# A minibinder for the UPF0225 protein Deima_1782

The binder covers a surface of the bacterial UPF0225 protein Deima_1782 made up of several strands, part of a helix and a long loop rich in acidic residues and leucines. All structures and binding outcomes here are computed, not measured.

Target: MSTFSASTYPPFKPCPCGSGRSYSACCAPRHDGSRPAETAEALMRSRYSAYVLNIEPYIRASWHPDTCPEDLLLNDGTKWLSLKITGTEAGGPDDERGTVSFDAMYHLHGRKRRLRERSEFTRLNGAWVYVDGVIS

Starting binder: QIFGLSRSEFEALKARFREFLRENGPAHDSPDEAEEVVDEFLREAVAEGLVSEEQARELREFFIEYHRKQMRR

Predicted complex (target, then binder):
């Protein structure tokens, strides 16, 4: 726990996911495992923050093992700038499945660009995990 | 054999593609750019003797899908 890169991100700084809460009040408990994500949206926000903070173990742990790439590409020059959740379908505390649609702005090779994805989530042994996404 | 490659050759080719993406940038948001990236990679792979032109044509669909899977978040 104390060896994760999250220990170097100030807990009082705004959470990278853009929720408006501090990191310690938003995604940090997901990353350190003290309070796993309770909804698909919370998982999505925590995964986005993990990409910003380069926390590969969390990205893999929150990915359904049947769909997680063995050879995940990270450190590819992408700088994530912002996240906006644009919609959800199911994915609440009592649901077994859910989807989250989002726009993520990023910078790559001197250009600002936008990723749009509709992400699918499910429970695996009671915990939310990412399954797959459709990029548009 | 996987597209006429041994398992180790195929894994090495995939590793080479990931390095290519790090150097040239993935296309997170554009299908047309993704196809262009893959075509450039395969052109280089043929030029370097890693695959034949016929193998490159057969691998194209695979690498387009492989790139797409790497871009999910």

Each variant is made from the template, the best design so far, and compared with it.

## L21R

Leu21, in the binder's first helix, packs against target Leu73. The L21R variant is thought to be less able to bind. No reliable pose emerges, but a charged side chain probably makes a poor partner for that leucine.

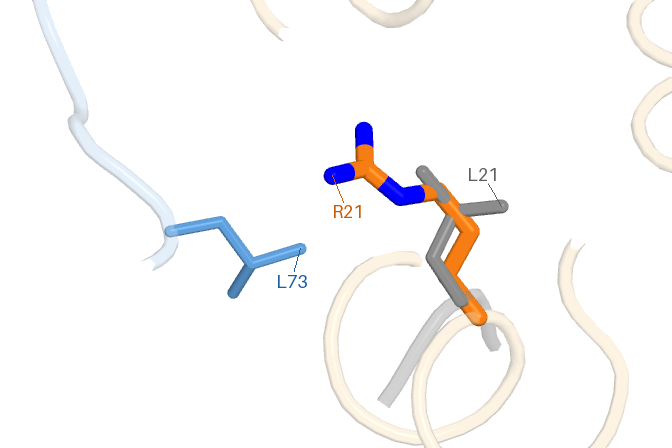
L21R beside target Leu73, with the old side chain gray, the new one orange and target residues blue. Throughout, dashed lines are the polar contacts of just the one model drawn; the description keeps to bonds found in a majority of the models.

## Q70Y

Gln70, in the binder's third helix, hydrogen-bonds to target Asp71 and to the backbone at Asp71 and Leu73. If tested, Q70Y should come out behind the template. Its placement is uncertain; a bulky ring presumably cannot reproduce the amide's hydrogen bonds.

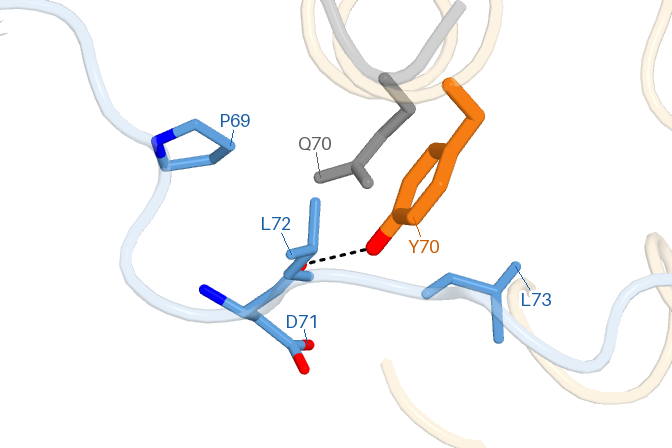
Q70Y with target Pro69, Asp71, Leu72 and Leu73.

## R22L

Binder Arg22, in the first helix, lies against target Leu73 and hydrogen-bonds to the Leu74 backbone. The modeled complex suggests that R22L leaves binding about the same. The leucine rests on target Leu73 and Asp76, perhaps making up for the lost hydrogen bond. The template keeps arginine.

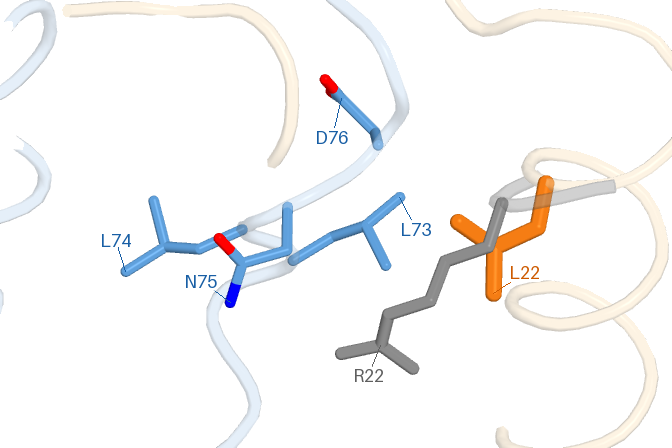
R22L beside target Leu73 through Asp76.

## E33K

Glu33, in the binder's second helix, forms a salt bridge with target Arg113. E33K is predicted to leave the binder far less able to bind. There is no trustworthy pose, but the reversed charge would likely repel that arginine.

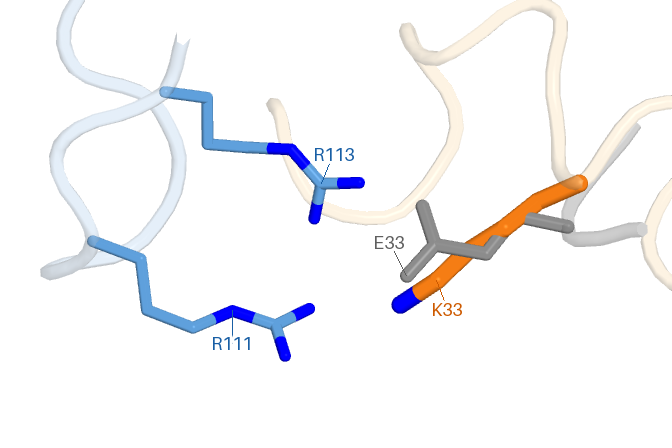
E33K laid onto the template's pose, near target Arg111 and Arg113.

## H28D

His28, in a binder loop, packs against target Thr78, Trp80 and Tyr106 and hydrogen-bonds to Thr78. H28D should fall behind the template in a test. The model cannot place it with confidence, though a short carboxylate seems ill suited to these aromatic neighbors.

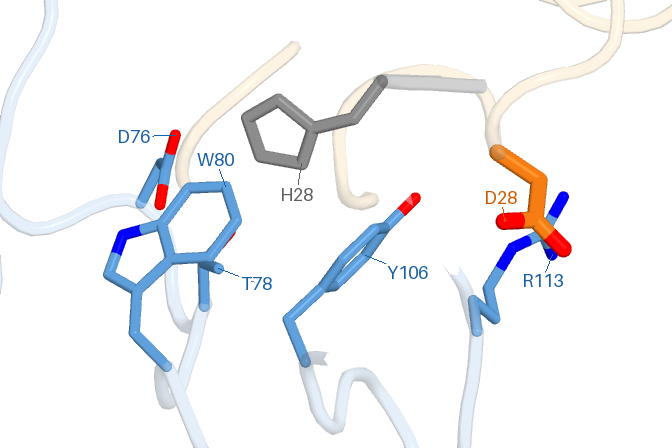
H28D laid onto the template's pose, with target Asp76, Thr78, Trp80, Tyr106 and Arg113.

## A27H and R72I

Binder Ala27, in the same loop, makes no steady contact. Arg72, in the binder's tail, lies on target Tyr130 and Asp132, forms a salt bridge with Asp132 and hydrogen-bonds to the Thr67 backbone. Modeling suggests that the pair tightens binding.

His27 now touches target Arg113, while Ile72 settles among target Trp63, Glu117, Tyr130, Asp132, Gly133 and Ile135. Covering this partly nonpolar patch may be worth more than the salt bridge, although this variant cannot separate the two mutations. Both enter the template.

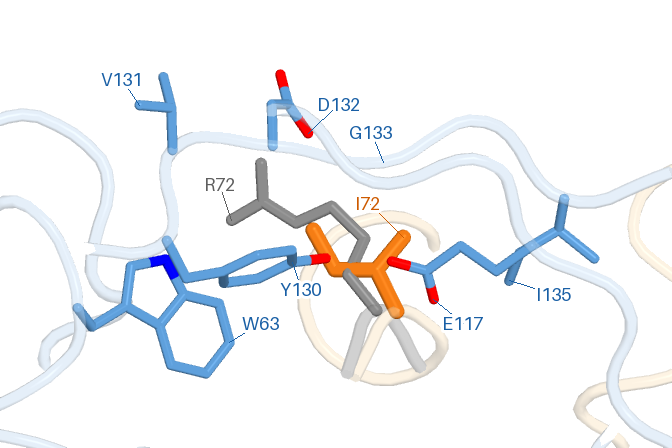
R72I with target Trp63, Glu117, Tyr130, Asp132, Gly133 and Ile135.

## L21G

L21G removes the binder side chain resting on target Leu73. This variant is thought to be much less able to bind, and it yields no dependable pose. Glycine offers no packing and may weaken the helix; like arginine, it points to a need for nonpolar bulk here.

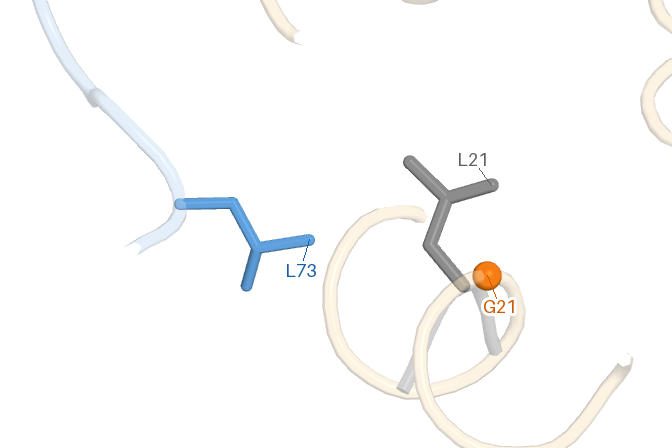
L21G laid onto the template's pose, beside target Leu73.

## H28N

Binder His28 now packs against target Trp80, Tyr106 and Leu115, with its backbone hydrogen-bonded to Tyr106. If tested, H28N should trail the template. Asparagine keeps only the Leu115 contact, and binder Pro26 leaves target Leu73 and Asp76. Losing the ring seems to shift the loop.

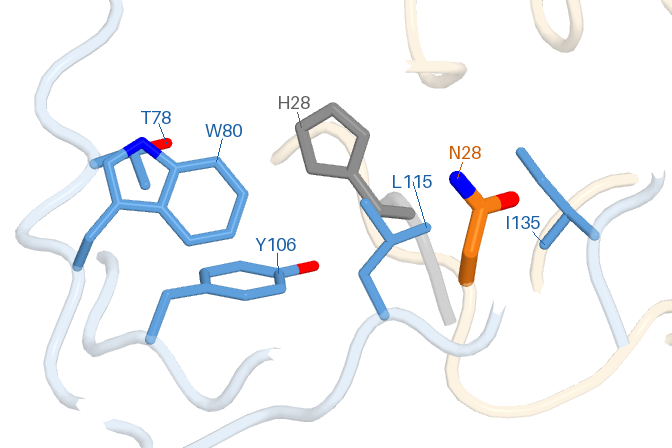
H28N with target Thr78, Trp80, Tyr106, Leu115 and Ile135.

## D29N

Asp29, next along the binder loop, hydrogen-bonds to target Tyr106 and lies against Arg113 in a salt bridge. The modeled complex suggests that D29N loosens binding sharply. Asparagine only grazes target Tyr106, Arg113 and Ile135. Since the shape hardly changes, the missing charge is the likely cause.

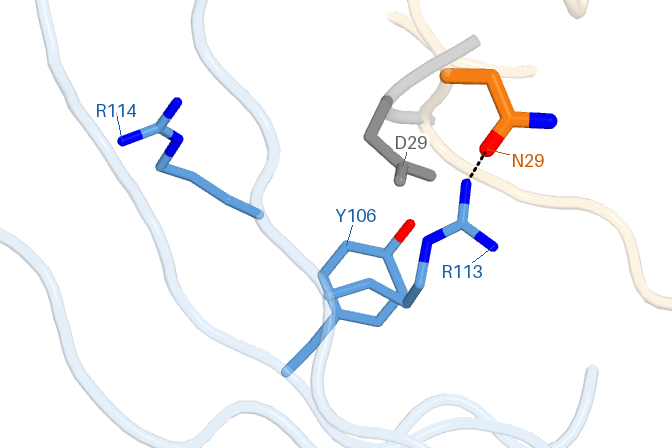
D29N with target Tyr106, Arg113 and Arg114.

## R73T

The binder's terminal Arg73 packs against target Tyr51, Trp80 and Leu115 and hydrogen-bonds to the Leu73 backbone, while its own backbone bonds to target Arg47 and Glu117. R73T is predicted to leave the binder about as able to bind. Threonine keeps the bonds to Arg47 and Glu117 but packs only on Tyr51, so arginine's length and charge apparently bring little net benefit. The template is unchanged.

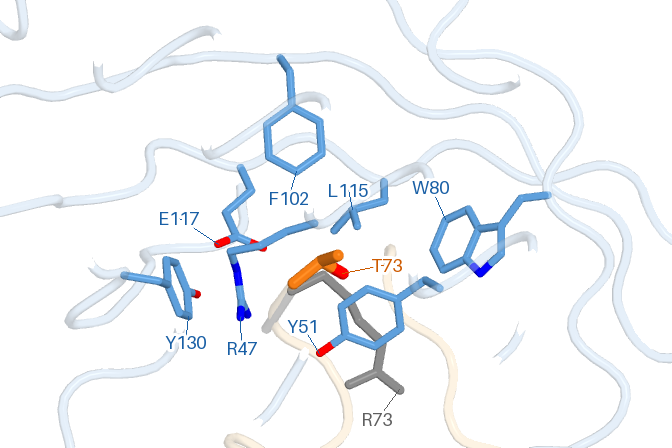
R73T with target Arg47, Tyr51, Trp80, Phe102, Leu115, Glu117 and Tyr130.

## H28N and I72R

These mutations replace binder His28, on target Trp80, Tyr106 and Leu115, and binder Ile72, on the patch around target Trp63 and Tyr130. The pair should come out far behind the template. Asn28 merely brushes target Ile135, and Arg72 regains its links to target Thr67 and Asp132 but abandons the rest of the patch. The predicted loss exceeds that of H28N alone, suggesting that both mutations cost something.

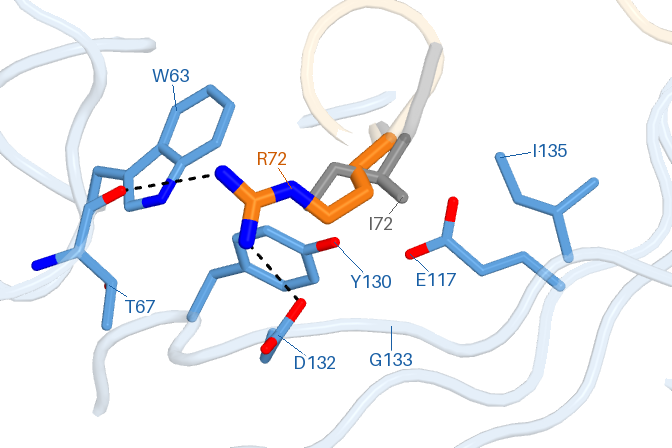
I72R in the double mutant, with target Trp63, Thr67, Tyr130, Asp132 and Ile135.

## H28F

H28F puts a nonpolar ring in place of the binder histidine lying on target Trp80, Tyr106 and Leu115. Modeling suggests that it loosens binding. Phenylalanine touches target Leu115 and Ile135 but leaves both aromatics, and binder Pro26 shifts again. Taken with aspartate and asparagine, this implies that the site prefers histidine's combination of a flat ring and polarity.

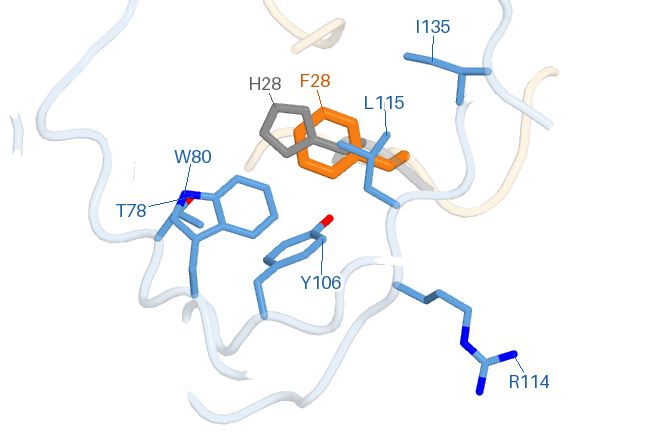
H28F with target Thr78, Trp80, Tyr106, Leu115 and Ile135.

## I72T

Binder Ile72 spans the target patch from Trp63 to Ile135. The I72T variant is thought to be less able to bind. Threonine hydrogen-bonds to target Tyr130 and still touches Gly133 and Ile135, but no longer reaches Trp63. The new bond apparently does not repay the lost nonpolar coverage.

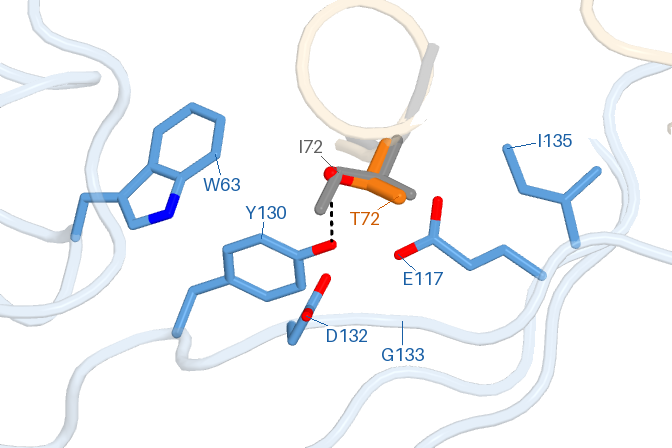
I72T with target Trp63, Glu117, Tyr130, Asp132, Gly133 and Ile135.

## R18F

Arg18, in the binder's first helix, lies against target Asp71 and forms a salt bridge with it. If tested, R18F should come out ahead of the template. The ring spreads across target Asp71, Leu72 and Leu73, and binder Tyr66 and Gln70 gain packing on the same loop. Covering the leucines probably outweighs an exposed salt bridge. Phe18 joins the template.

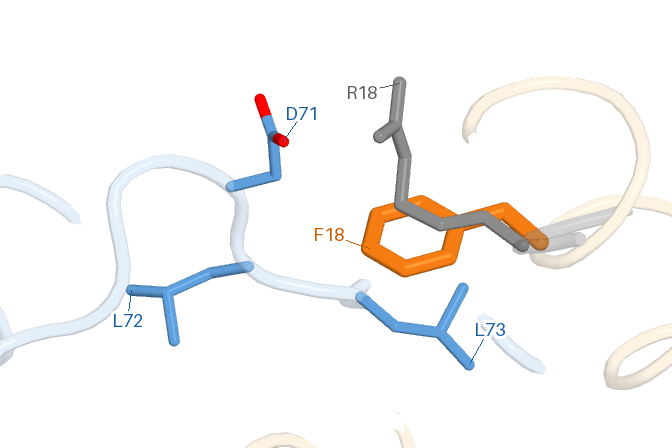
R18F with target Asp71, Leu72 and Leu73.

## R73I

Binder Arg73 rests on target Tyr51, Trp80 and Leu115, with its backbone bonded to Arg47 and Glu117. The modeled complex suggests that R73I tightens binding. Isoleucine keeps that packing and the Glu117 bond, and also reaches target Met44 and Phe102. It seems to fill a hydrophobic pocket better than charged arginine or small, polar threonine, and it is carried forward.

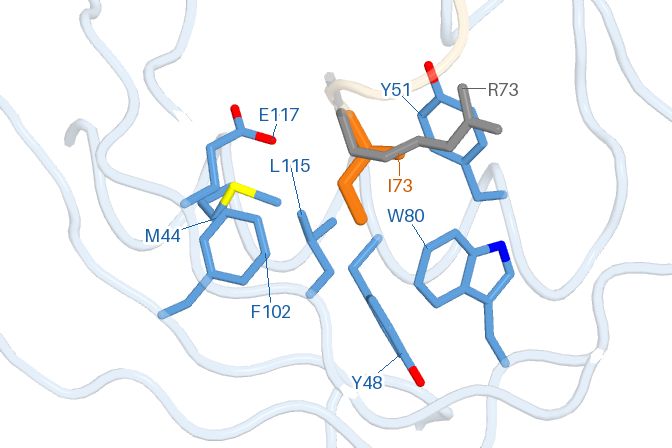
R73I with target Met44, Tyr48, Tyr51, Trp80, Phe102, Leu115 and Glu117.

## I72R

This mutation restores arginine where binder Ile72 covers target Trp63, Glu117, Tyr130, Asp132, Gly133 and Ile135. I72R is predicted to leave the binder far less able to bind. Arginine touches Trp63 and Tyr130 and remakes its links to Thr67 and Asp132, but loses Glu117, Gly133 and Ile135. This isolates the value of isoleucine, probably its compact nonpolar fit; His27's own contribution remains unknown.

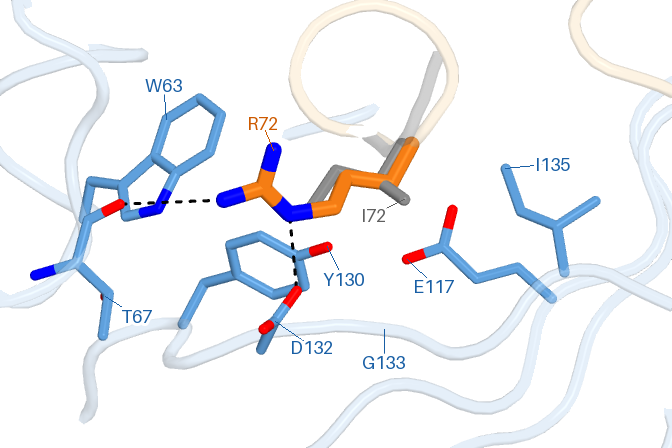
I72R with target Trp63, Thr67, Glu117, Tyr130, Asp132, Gly133 and Ile135.

## What the target wants

The best design carries R18F, A27H, R72I and R73I. It has a confidently modeled interface and is predicted to bind far better than the starting binder.

Final binder: QIFGLSRSEFEALKARFFEFLRENGPHHDSPDEAEEVVDEFLREAVAEGLVSEEQARELREFFIEYHRKQMII

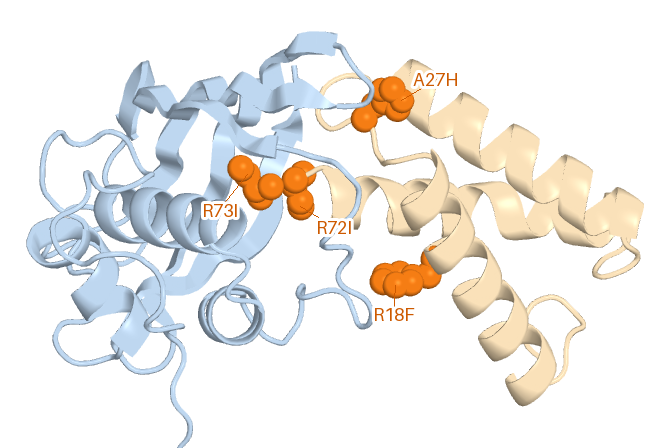
The final complex, with the target pale blue, the binder pale orange and side chains that differ from the start as orange spheres.

The predictions favor branched hydrophobic side chains at the binder's tail: Ile72 on the patch around target Trp63, Tyr130 and Ile135, and Ile73 in the pocket lined by target Met44, Tyr51, Trp80, Phe102 and Leu115. Along the target's long loop, they favor binder Phe18 and Leu21 over the leucines, with Gln70 hydrogen-bonding to the backbone. Binder position 22 accepts arginine or leucine.

Elsewhere the predicted preferences are polar: binder His28 against target Trp80 and Tyr106, and acidic Asp29 and Glu33 facing target Arg113. The models argue against neutralizing binder position 29, reversing the charge at 33, replacing His28 or Gln70, or putting arginine or glycine at 21. They also disfavor arginine at binder positions 18 and 72, where a nearby target aspartate offers a salt bridge but nonpolar packing appears to be worth more.